Side-chain substitutions in a minibinder against Gp37

The target is the Gp37 protein from Bacteroidota, with this sequence: MPEDLLLSPEESLYQQIIQRVTEKVPEVRYIDLDLGQLENYELRPPVSWPCLLIDLDESRYSDTGNKLYQVVELAITFRIGLVKYTDSNNLTPTNIRPNALKYFRLENKLFMALHGWEPEGFGPLTRFGAGTEKRDDDIRVRVVRYQLCYTDMTAAPQSTKVARPTPTINKG

The starting binder is a 67-residue miniprotein: GAAELDAALEAATEEFHRQLQEALRRLGDQGGEPYNRAKNRLMDAHLAEVARLVEQSEREDRERRRQ

This is the structural model for those sequences.
């Protein structure tokens, strides 16, 4: 098993989300962590469109009276990015696609793929928020938020579990 | 010992996730609030069960150390 080492819960979740979206929503051409790609174009390589940017946004930990074990509620923010005016494939006015309809369609496909789905080691994802990000450029962003729960077993006794909590992904 | 606690916590977690799925199937089409209320109650119950299992495991470990 080439990648079967000890994955943090966040790493495991992120990898499972990428695989799920790739299989169920193939229209998405670029999937990555949200590292500011849409805000820092000149400092980052361009994304492909449409893109999905993932932020493992906020964790809330509930203690059990023993800090070795916690129930975790995790929020995930997805940003679905589309360019308002596309590159060379939209050179004619009659070939302009309705980008607003496209990102609602992508949001719906993402919902069908993710809502109620249980990644291995986690409870089901549920959508709890959505909105359109206002921007002054040619990019349209739909923000969609999901939540899920899992049990964090930080005091790792003799367990050989594959889903253990680890530090968040380090962006440097 | 620790292996028994791990197995019990896994079983409790699997049951918690099953209960969440059941709540979602019943309430998921009624907006977010009915499911969120059920989720919060199930989280509270799961926290109490985890605390009970940990306390029981610590008590059993003390008894085993007496030989």
């Amino acid at each position: 098993m080439p990648e079967d080492l000890l994955l943090s819960p966040e790493e495991s979740l992120y990898q499972q989300i990428i695989q799920r979206v790739t299989e169920k929503v193939p229209e998405v051409r670029y999937i990555d962590l949200d590292l500011g790609q849409l805000e820092n174009y000149e400092l980052r390589p361009p994304v492909s469109w449409p893109c999905l940017l993932i932020d493992l946004d906020e964790s809330r930990y509930s203690d059990t009276g023993n800090k070795l074990y916690q129930v975790v509620e995790l929020a995930i923010t997805f940003r679905i990015g589309l360019v308002k005016y596309t590159d060379s494939n939209n050179l004619t006015p009659t070939n302009i696609r309705p980008n607003a309809l496209k990102y609602f369609r992508l949001e719906n496909k993402l919902f069908m793929a993710l809502h109620g789905w249980e990644p291995e080691g986690f409870g089901p994802l549920t959508r709890f928020g959505a909105g359109t990000e206002k921007r002054d450029d040619d990019i349209r962003v739909r923000v969609v938020r999901y939540q899920l729960c899992y049990t964090d077993m930080t005091a790792a006794p003799q367990s050989t579990k594959v889903a253990r909590p680890t530090p968040t992904i380090n962006k440097g | 010992g620790a292996a028994e606690l791990d197995a019990a916590l896994e079983a409790a977690t699997e049951e918690f996730h099953r209960q969440l799925q059941e709540a979602l199937r019943r309430l998921g089409d009624q907006g977010g609030e009915p499911y969120n209320r059920a989720k919060n109650r199930l989280m509270d119950a799961h926290l109490a069960e985890v605390a009970r299992l940990v306390e029981q495991s610590e008590r059993e470990d003390r008894e085993r150390r007496r030989q």

All structures and binding effects here are computed predictions, not experimental measurements.

The first step is L24Q, in the binder's first helix, where the leucine rests against target T126. Is there any binding benefit from it? None, as it is a predicted liability. The model cannot place the variant reliably, so its contacts are unknown, though a polar amide is plausibly a poor substitute for leucine's nonpolar surface. The starting design remains the running best.

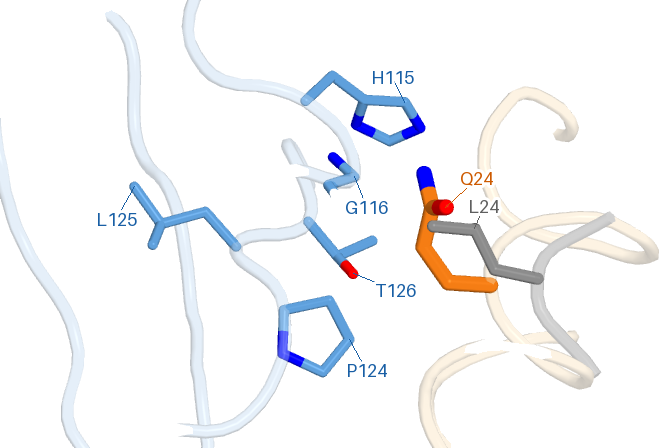
L24Q is shown near target P124 and T126, with the old side chain gray, the new one orange and target residues blue. Each close-up shows one of several predicted models, with close polar atoms joined by dashes; some don't hold up in repeat predictions, and the text doesn't count them.

Binder T13, also in the first helix, only grazes target T151 and M153. How does the T13W variant bind compared with the running best? It is predicted to bind far more weakly. No dependable bound structure emerges, and a likely explanation is that tryptophan's double ring cannot fit in the space a threonine occupies.

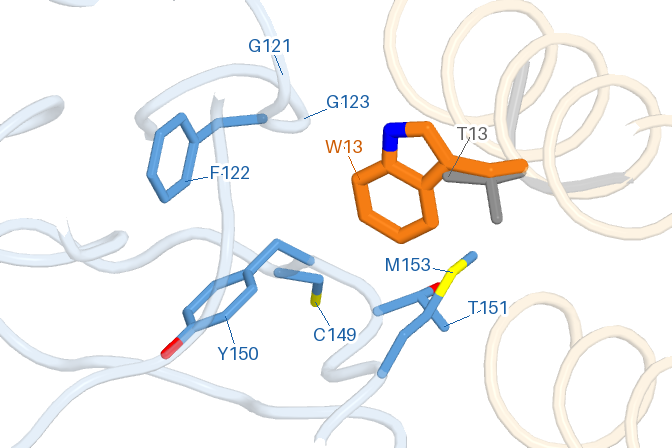
T13W is overlaid on the earlier design's pose, near target C149, T151 and M153.

Near the start of that helix, binder D6 makes glancing contact with target S159. How does D6R stack up against the running best on binding? It comes out ahead in the prediction and is carried forward. The arginine lies against target M153, which suggests that its long side chain reaches a nonpolar surface that the short aspartate cannot.

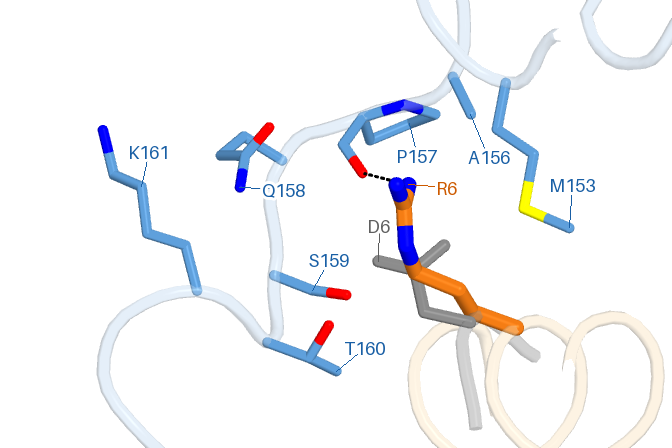
D6R appears with target M153, Q158 and S159.

R6F replaces that arginine, and its contact with target M153, with an aromatic ring. Does binding gain anything? No, it is predicted to suffer, and R6 stays. Phenylalanine also meets target M153, so the contacts do not explain the difference. Touching the methionine is apparently only part of what matters here.

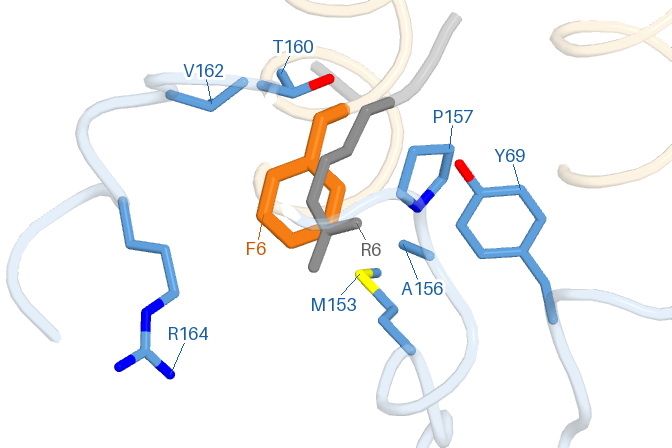
R6F is drawn with target Y69, M153 and P157.

Binder L9, in the first helix, nestles against target Y69 and M153. How does the L9K variant bind relative to the running best? Its predicted binding is much weaker, and the model finds no convincing arrangement for the complex. The probable cause is the cost of pushing a charged amine between an aromatic ring and a methionine.

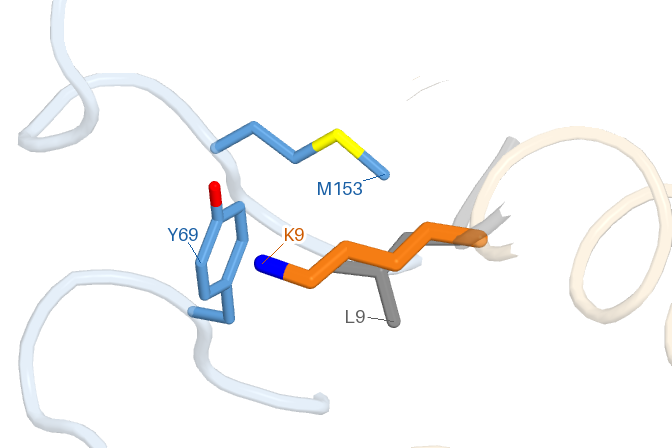
L9K is overlaid on the earlier design's pose, beside target Y69 and M153.

Farther along the first helix, binder Q21 hydrogen-bonds to target E118 and the backbone of G116, and leans on E118 and P124. Where does Q21R stand against the running best? It is ahead on predicted binding, so the running best becomes D6R/Q21R. The arginine gives up target G116 and P124 but forms a salt bridge with E118, while binder A51 gains contact with target T64. The charge pairing seems to outweigh what is lost.

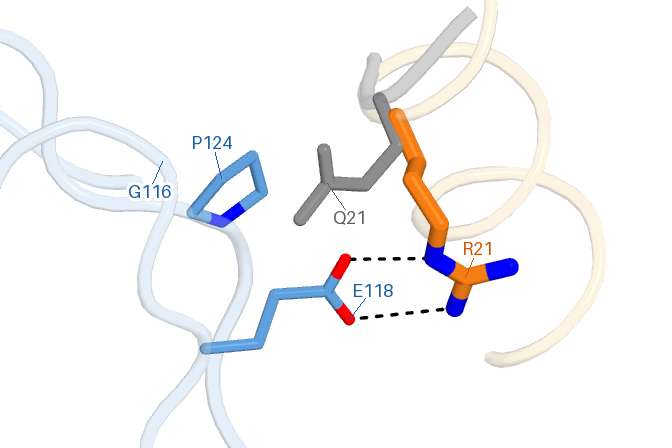
Q21R is shown with target G116, E118 and P124.

In this running best, binder T13 hydrogen-bonds to target T151. Is there any benefit from T13S? The model predicts neither benefit nor harm, and threonine stays. Serine keeps the bond and sits against target T151. Nearby contacts shuffle, with binder H46 moving from target V71 to Y69 and binder H17 losing its bond to target G123. A small side chain with a hydroxyl appears sufficient, with or without the methyl group.

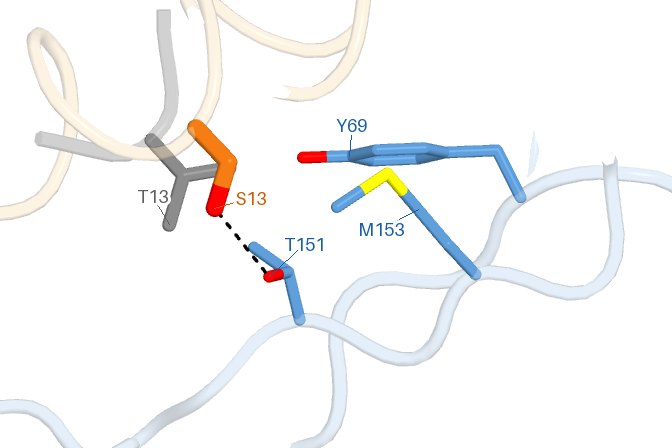
T13S appears with target Y69, T151 and M153.

L24I swaps the binder leucine resting on target T126 for its isomer. How does this variant bind compared with the running best? It is predicted to bind more weakly. Isoleucine touches both P124 and T126 on the target, while binder A51 loses target T64. Branching closer to the backbone may suit the helix or the local surface less well, even though the side chain is still nonpolar.

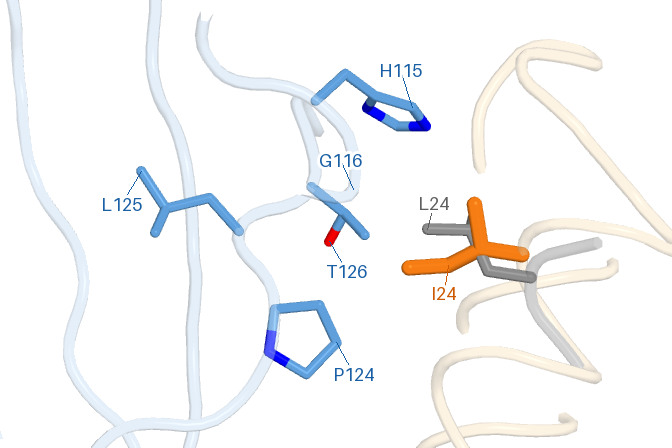
L24I is drawn with target P124, L125 and T126.

Binder R21 holds the salt bridge to target E118. How does R21N measure up on binding? It falls behind the running best in the prediction. Asparagine still touches target E118 and hydrogen-bonds to it, and binder A51 parts from target T64. Both neutral amides at position 21 trail arginine, which supports the idea that the positive charge is what helps.

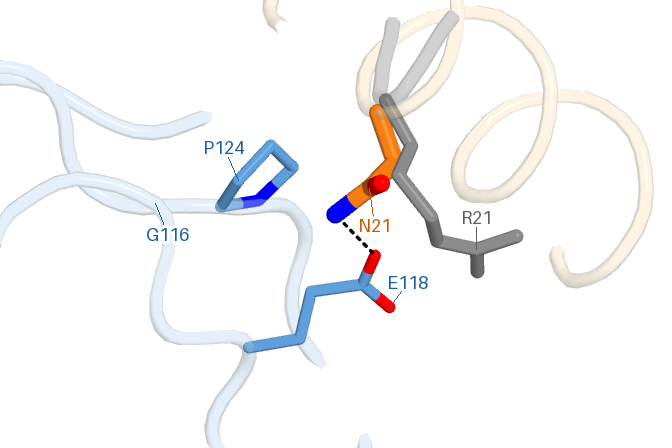
R21N is shown beside target G116, E118 and P124.

Binder E10, in the first helix, lies against target M153. Does E10Y bring any binding benefit? The prediction is no gain and no loss, so E10 is retained. Tyrosine meets the same methionine, and the contact between binder A51 and target T64 drops away. With such different side chains faring alike, this position probably contributes little that is specific.

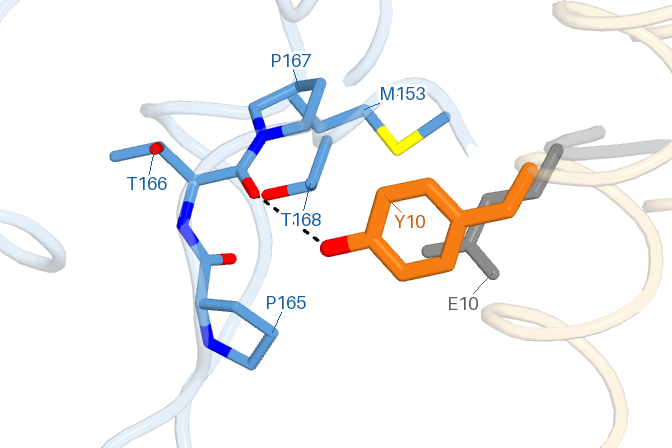
E10Y appears with target M153, P165 and P167.

L24Y puts a phenol ring where the binder's leucine meets target T126. How does the variant bind next to the running best? Far more weakly, the model predicts. Tyrosine spreads over target H115, G116, P124 and T126, but binder T13 loses its hydrogen bond to target T151, and binder H17 lets go of target G123. The larger ring may nudge the helix out of position, so touching more of the target locally need not help overall.

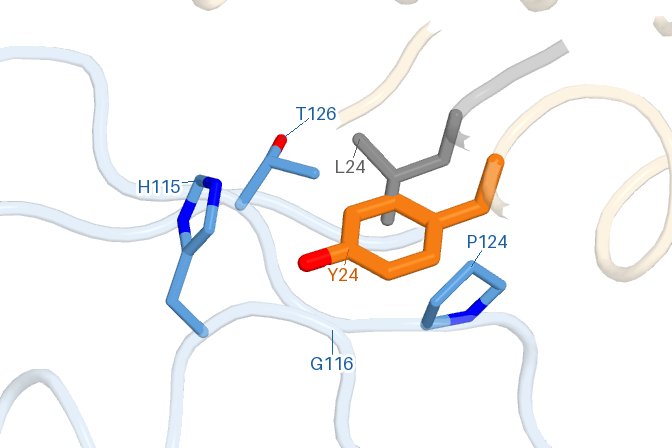
L24Y is drawn with target H115, G116, P124 and T126.

Binder R6 touches target Q158 as well as M153 in the running best. How does R6Y compare on binding? It is predicted to lag behind. Tyrosine keeps only the contact with target M153. As with phenylalanine, a large six-membered ring seems a poorer match for this site than arginine, and adding a hydroxyl does not close the gap.

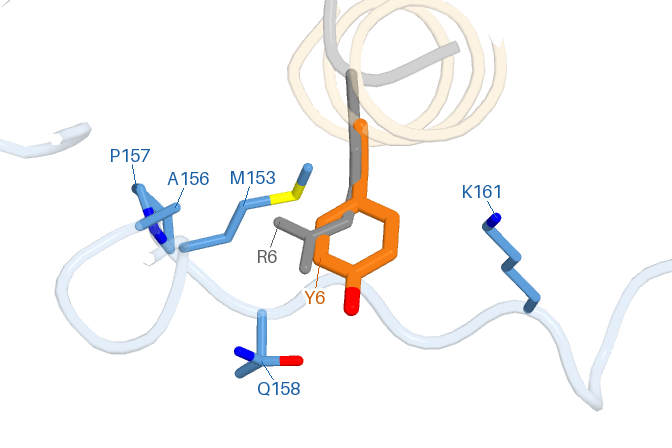
R6Y is shown with target M153, P157 and Q158.

Next door, binder L5 rests on target Y69. Is anything gained from L5M? Predicted binding is about the same, and leucine stays. Methionine only brushes the tyrosine, and binder A51 loses target T64. Since neither change carries a clear cost, both contacts are probably peripheral.

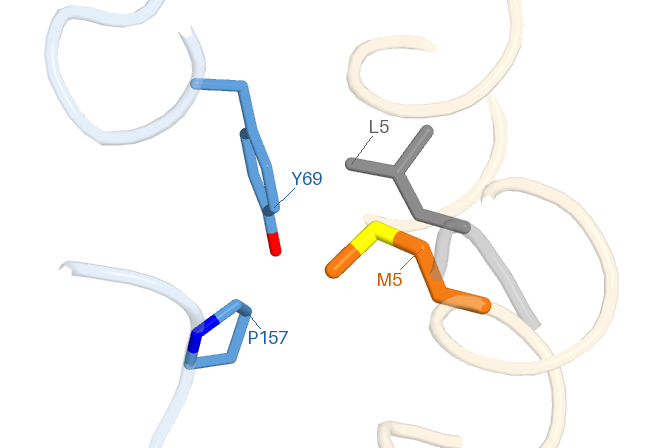
L5M appears beside target Y69 and P157.

In the middle of the first helix, binder F16 covers target C149. How does the F16I variant bind compared with the running best? It is expected to bind less tightly. Isoleucine makes no lasting contact with the target. Binder K39 also loses target C149, binder H46 its hydrogen bond to target T151, and binder A51 its contact with target T64. The ring's reach likely helps seat both helices on the target's strands.

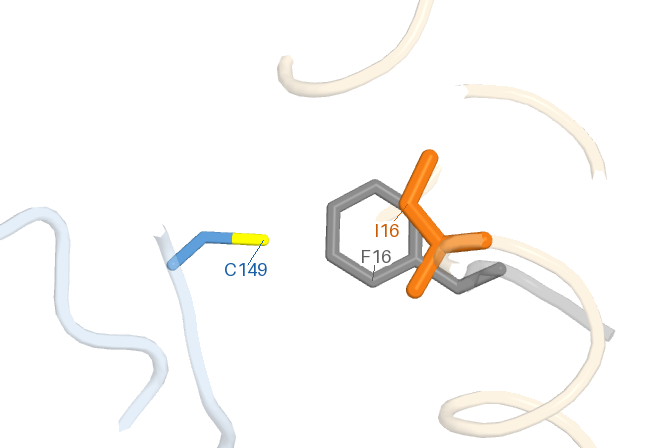
F16I is drawn with target C149.

The adjacent binder residue, H17, lies against target F122 and G123 and hydrogen-bonds to the G123 backbone. How does H17S stack up against the running best? It is far behind on predicted binding. The modelled complex is too uncertain to read contacts from, but serine is presumably too short to supply the ring's combination of packing and hydrogen bonding at this loop.

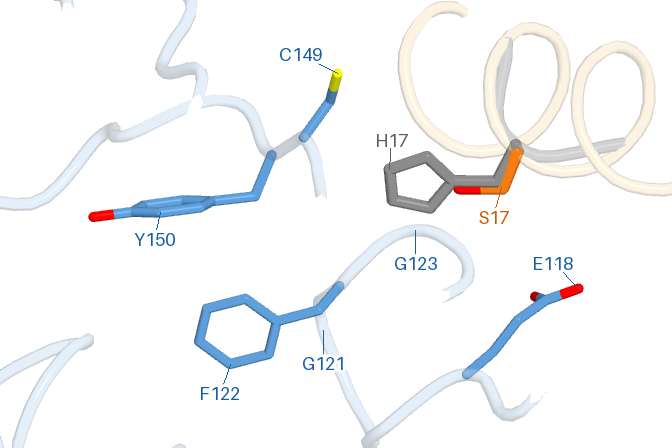
H17S is overlaid on the earlier design's pose, near target F122 and G123.

R6H puts an imidazole in place of the binder arginine that meets target M153 and Q158. Does binding benefit? It is predicted to be neither helped nor hurt, and R6 is kept. Histidine only skims target M153, so the contacts do not account for the tie. One reading of all the variants here is that the site prefers a polar side chain able to carry positive charge.

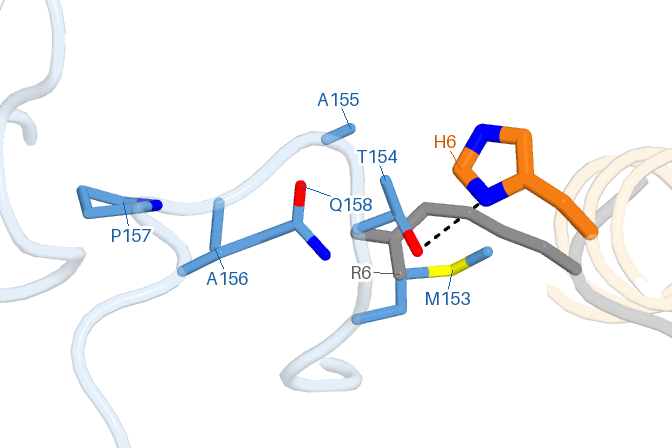
R6H is shown with target M153, P157 and Q158.

On the second helix, binder L47 presses against target S62 and V71. How does the L47A variant bind relative to the running best? It is predicted to bind far more tightly, and A47 joins R6 and R21 in the running best. Alanine touches target S62, T64 and V71. Binder T13, F16 and L20 gain packing against target T151, V71 and C149, respectively, while binder V54 loses target N66. The leucine may have acted as a wedge, whose removal lets the first helix settle closer too.

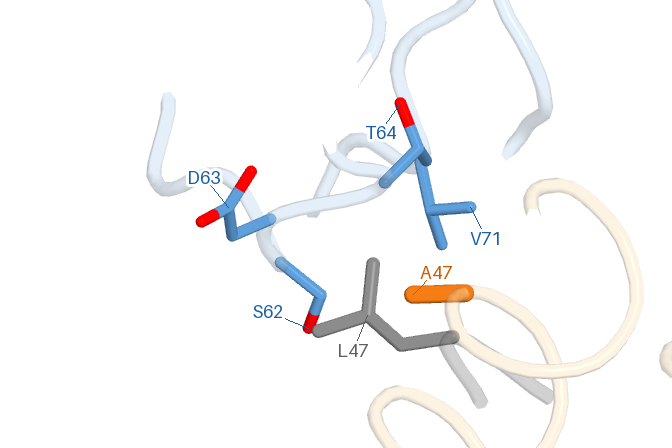
L47A appears with target S62, T64 and V71.

One helical turn away, binder M43 spans target R60, V71, E73 and C149. Where does M43H stand against the running best? It trails in predicted binding. Histidine keeps target V71 and hydrogen-bonds to S62, but leaves the other partners. Binder V54 and E58 pick up target N66, while binder F16, L20 and L24 each lose some packing. A flexible methionine probably fills this broad patch better than a rigid, polar ring.

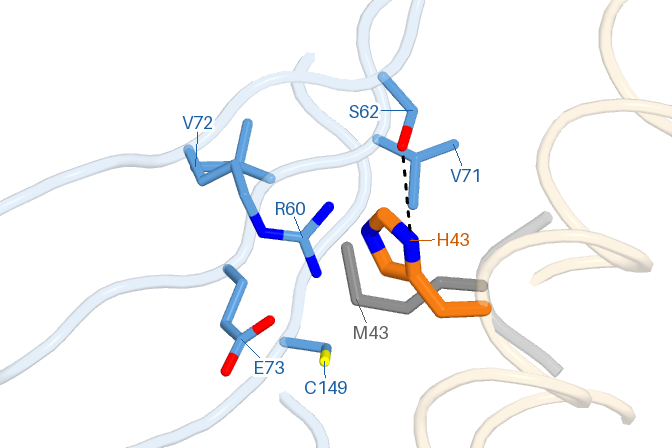
M43H is drawn with target R60, S62, V71, E73 and C149.

Back on the first helix, binder L20 sits against target P124 and C149. Is there any binding benefit from L20F? None, and the predicted penalty is large. Phenylalanine keeps both partners, while binder L24 shifts from target P124 to H115 and binder K39 adds contacts with target E73 and Q147. These changes do not readily explain so large a drop, though the ring may crowd a space that leucine already fills.

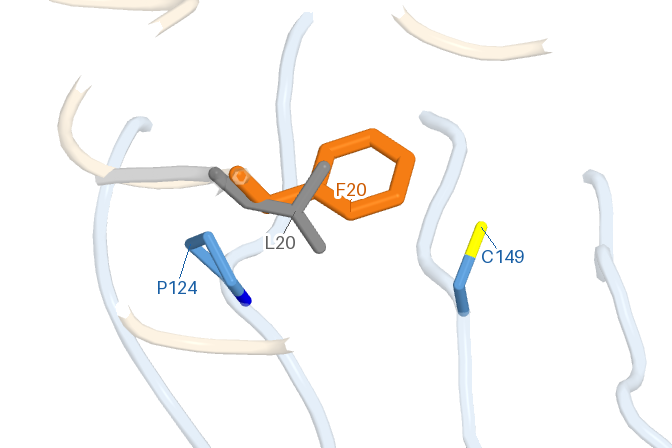
L20F is shown beside target P124 and C149.

The best design overall is D6R/Q21R/L47A, with a confidently modelled interface and far better predicted binding than the start. Its sequence is: GAAELRAALEAATEEFHRQLREALRRLGDQGGEPYNRAKNRLMDAHAAEVARLVEQSEREDRERRRQ

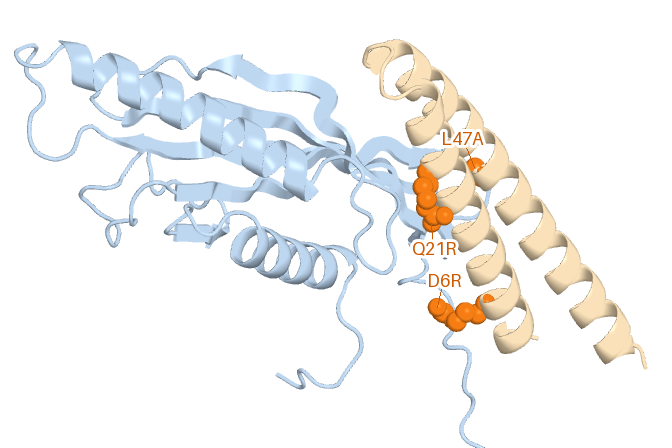
The whole final complex shows the target in pale blue and the binder in pale orange, with the D6R/Q21R/L47A side chains as orange spheres.

For this target, the predictions favor two helices fitted closely against its strands and neighboring loops. On the binder's first helix, that means a nonpolar L9 against target Y69 and M153, an aromatic F16 over target V71 and C149, and leucines at 20 and 24 along target C149, P124 and T126. The favored polar partners are a small hydroxyl side chain at binder position 13 for target T151, histidine at 17 for the target G123 backbone, and arginine at 21 for target E118. Binder position 6 does best with arginine or histidine, while positions 5 and 10 tolerate the substitutions tried.

On the second helix, the predictions favor a flexible methionine at 43 and a small alanine at 47. The modelled complex also pairs binder K39 with target E73, and hydrogen-bonds binder N36, N40, D44 and H46 to target Q147, R60, S62 and T151, respectively, though no step tests those positions.

The predictions argue against large rings at binder positions 13, 20 and 24, phenylalanine or tyrosine at 6, and leucine's bulk at 47. They also disfavor charged or polar replacements at 9, 24 and 43, isoleucine at 24, and shorter side chains at 16, 17 and 21. A side chain sized to its space tends to fare better than one that simply touches more of the target.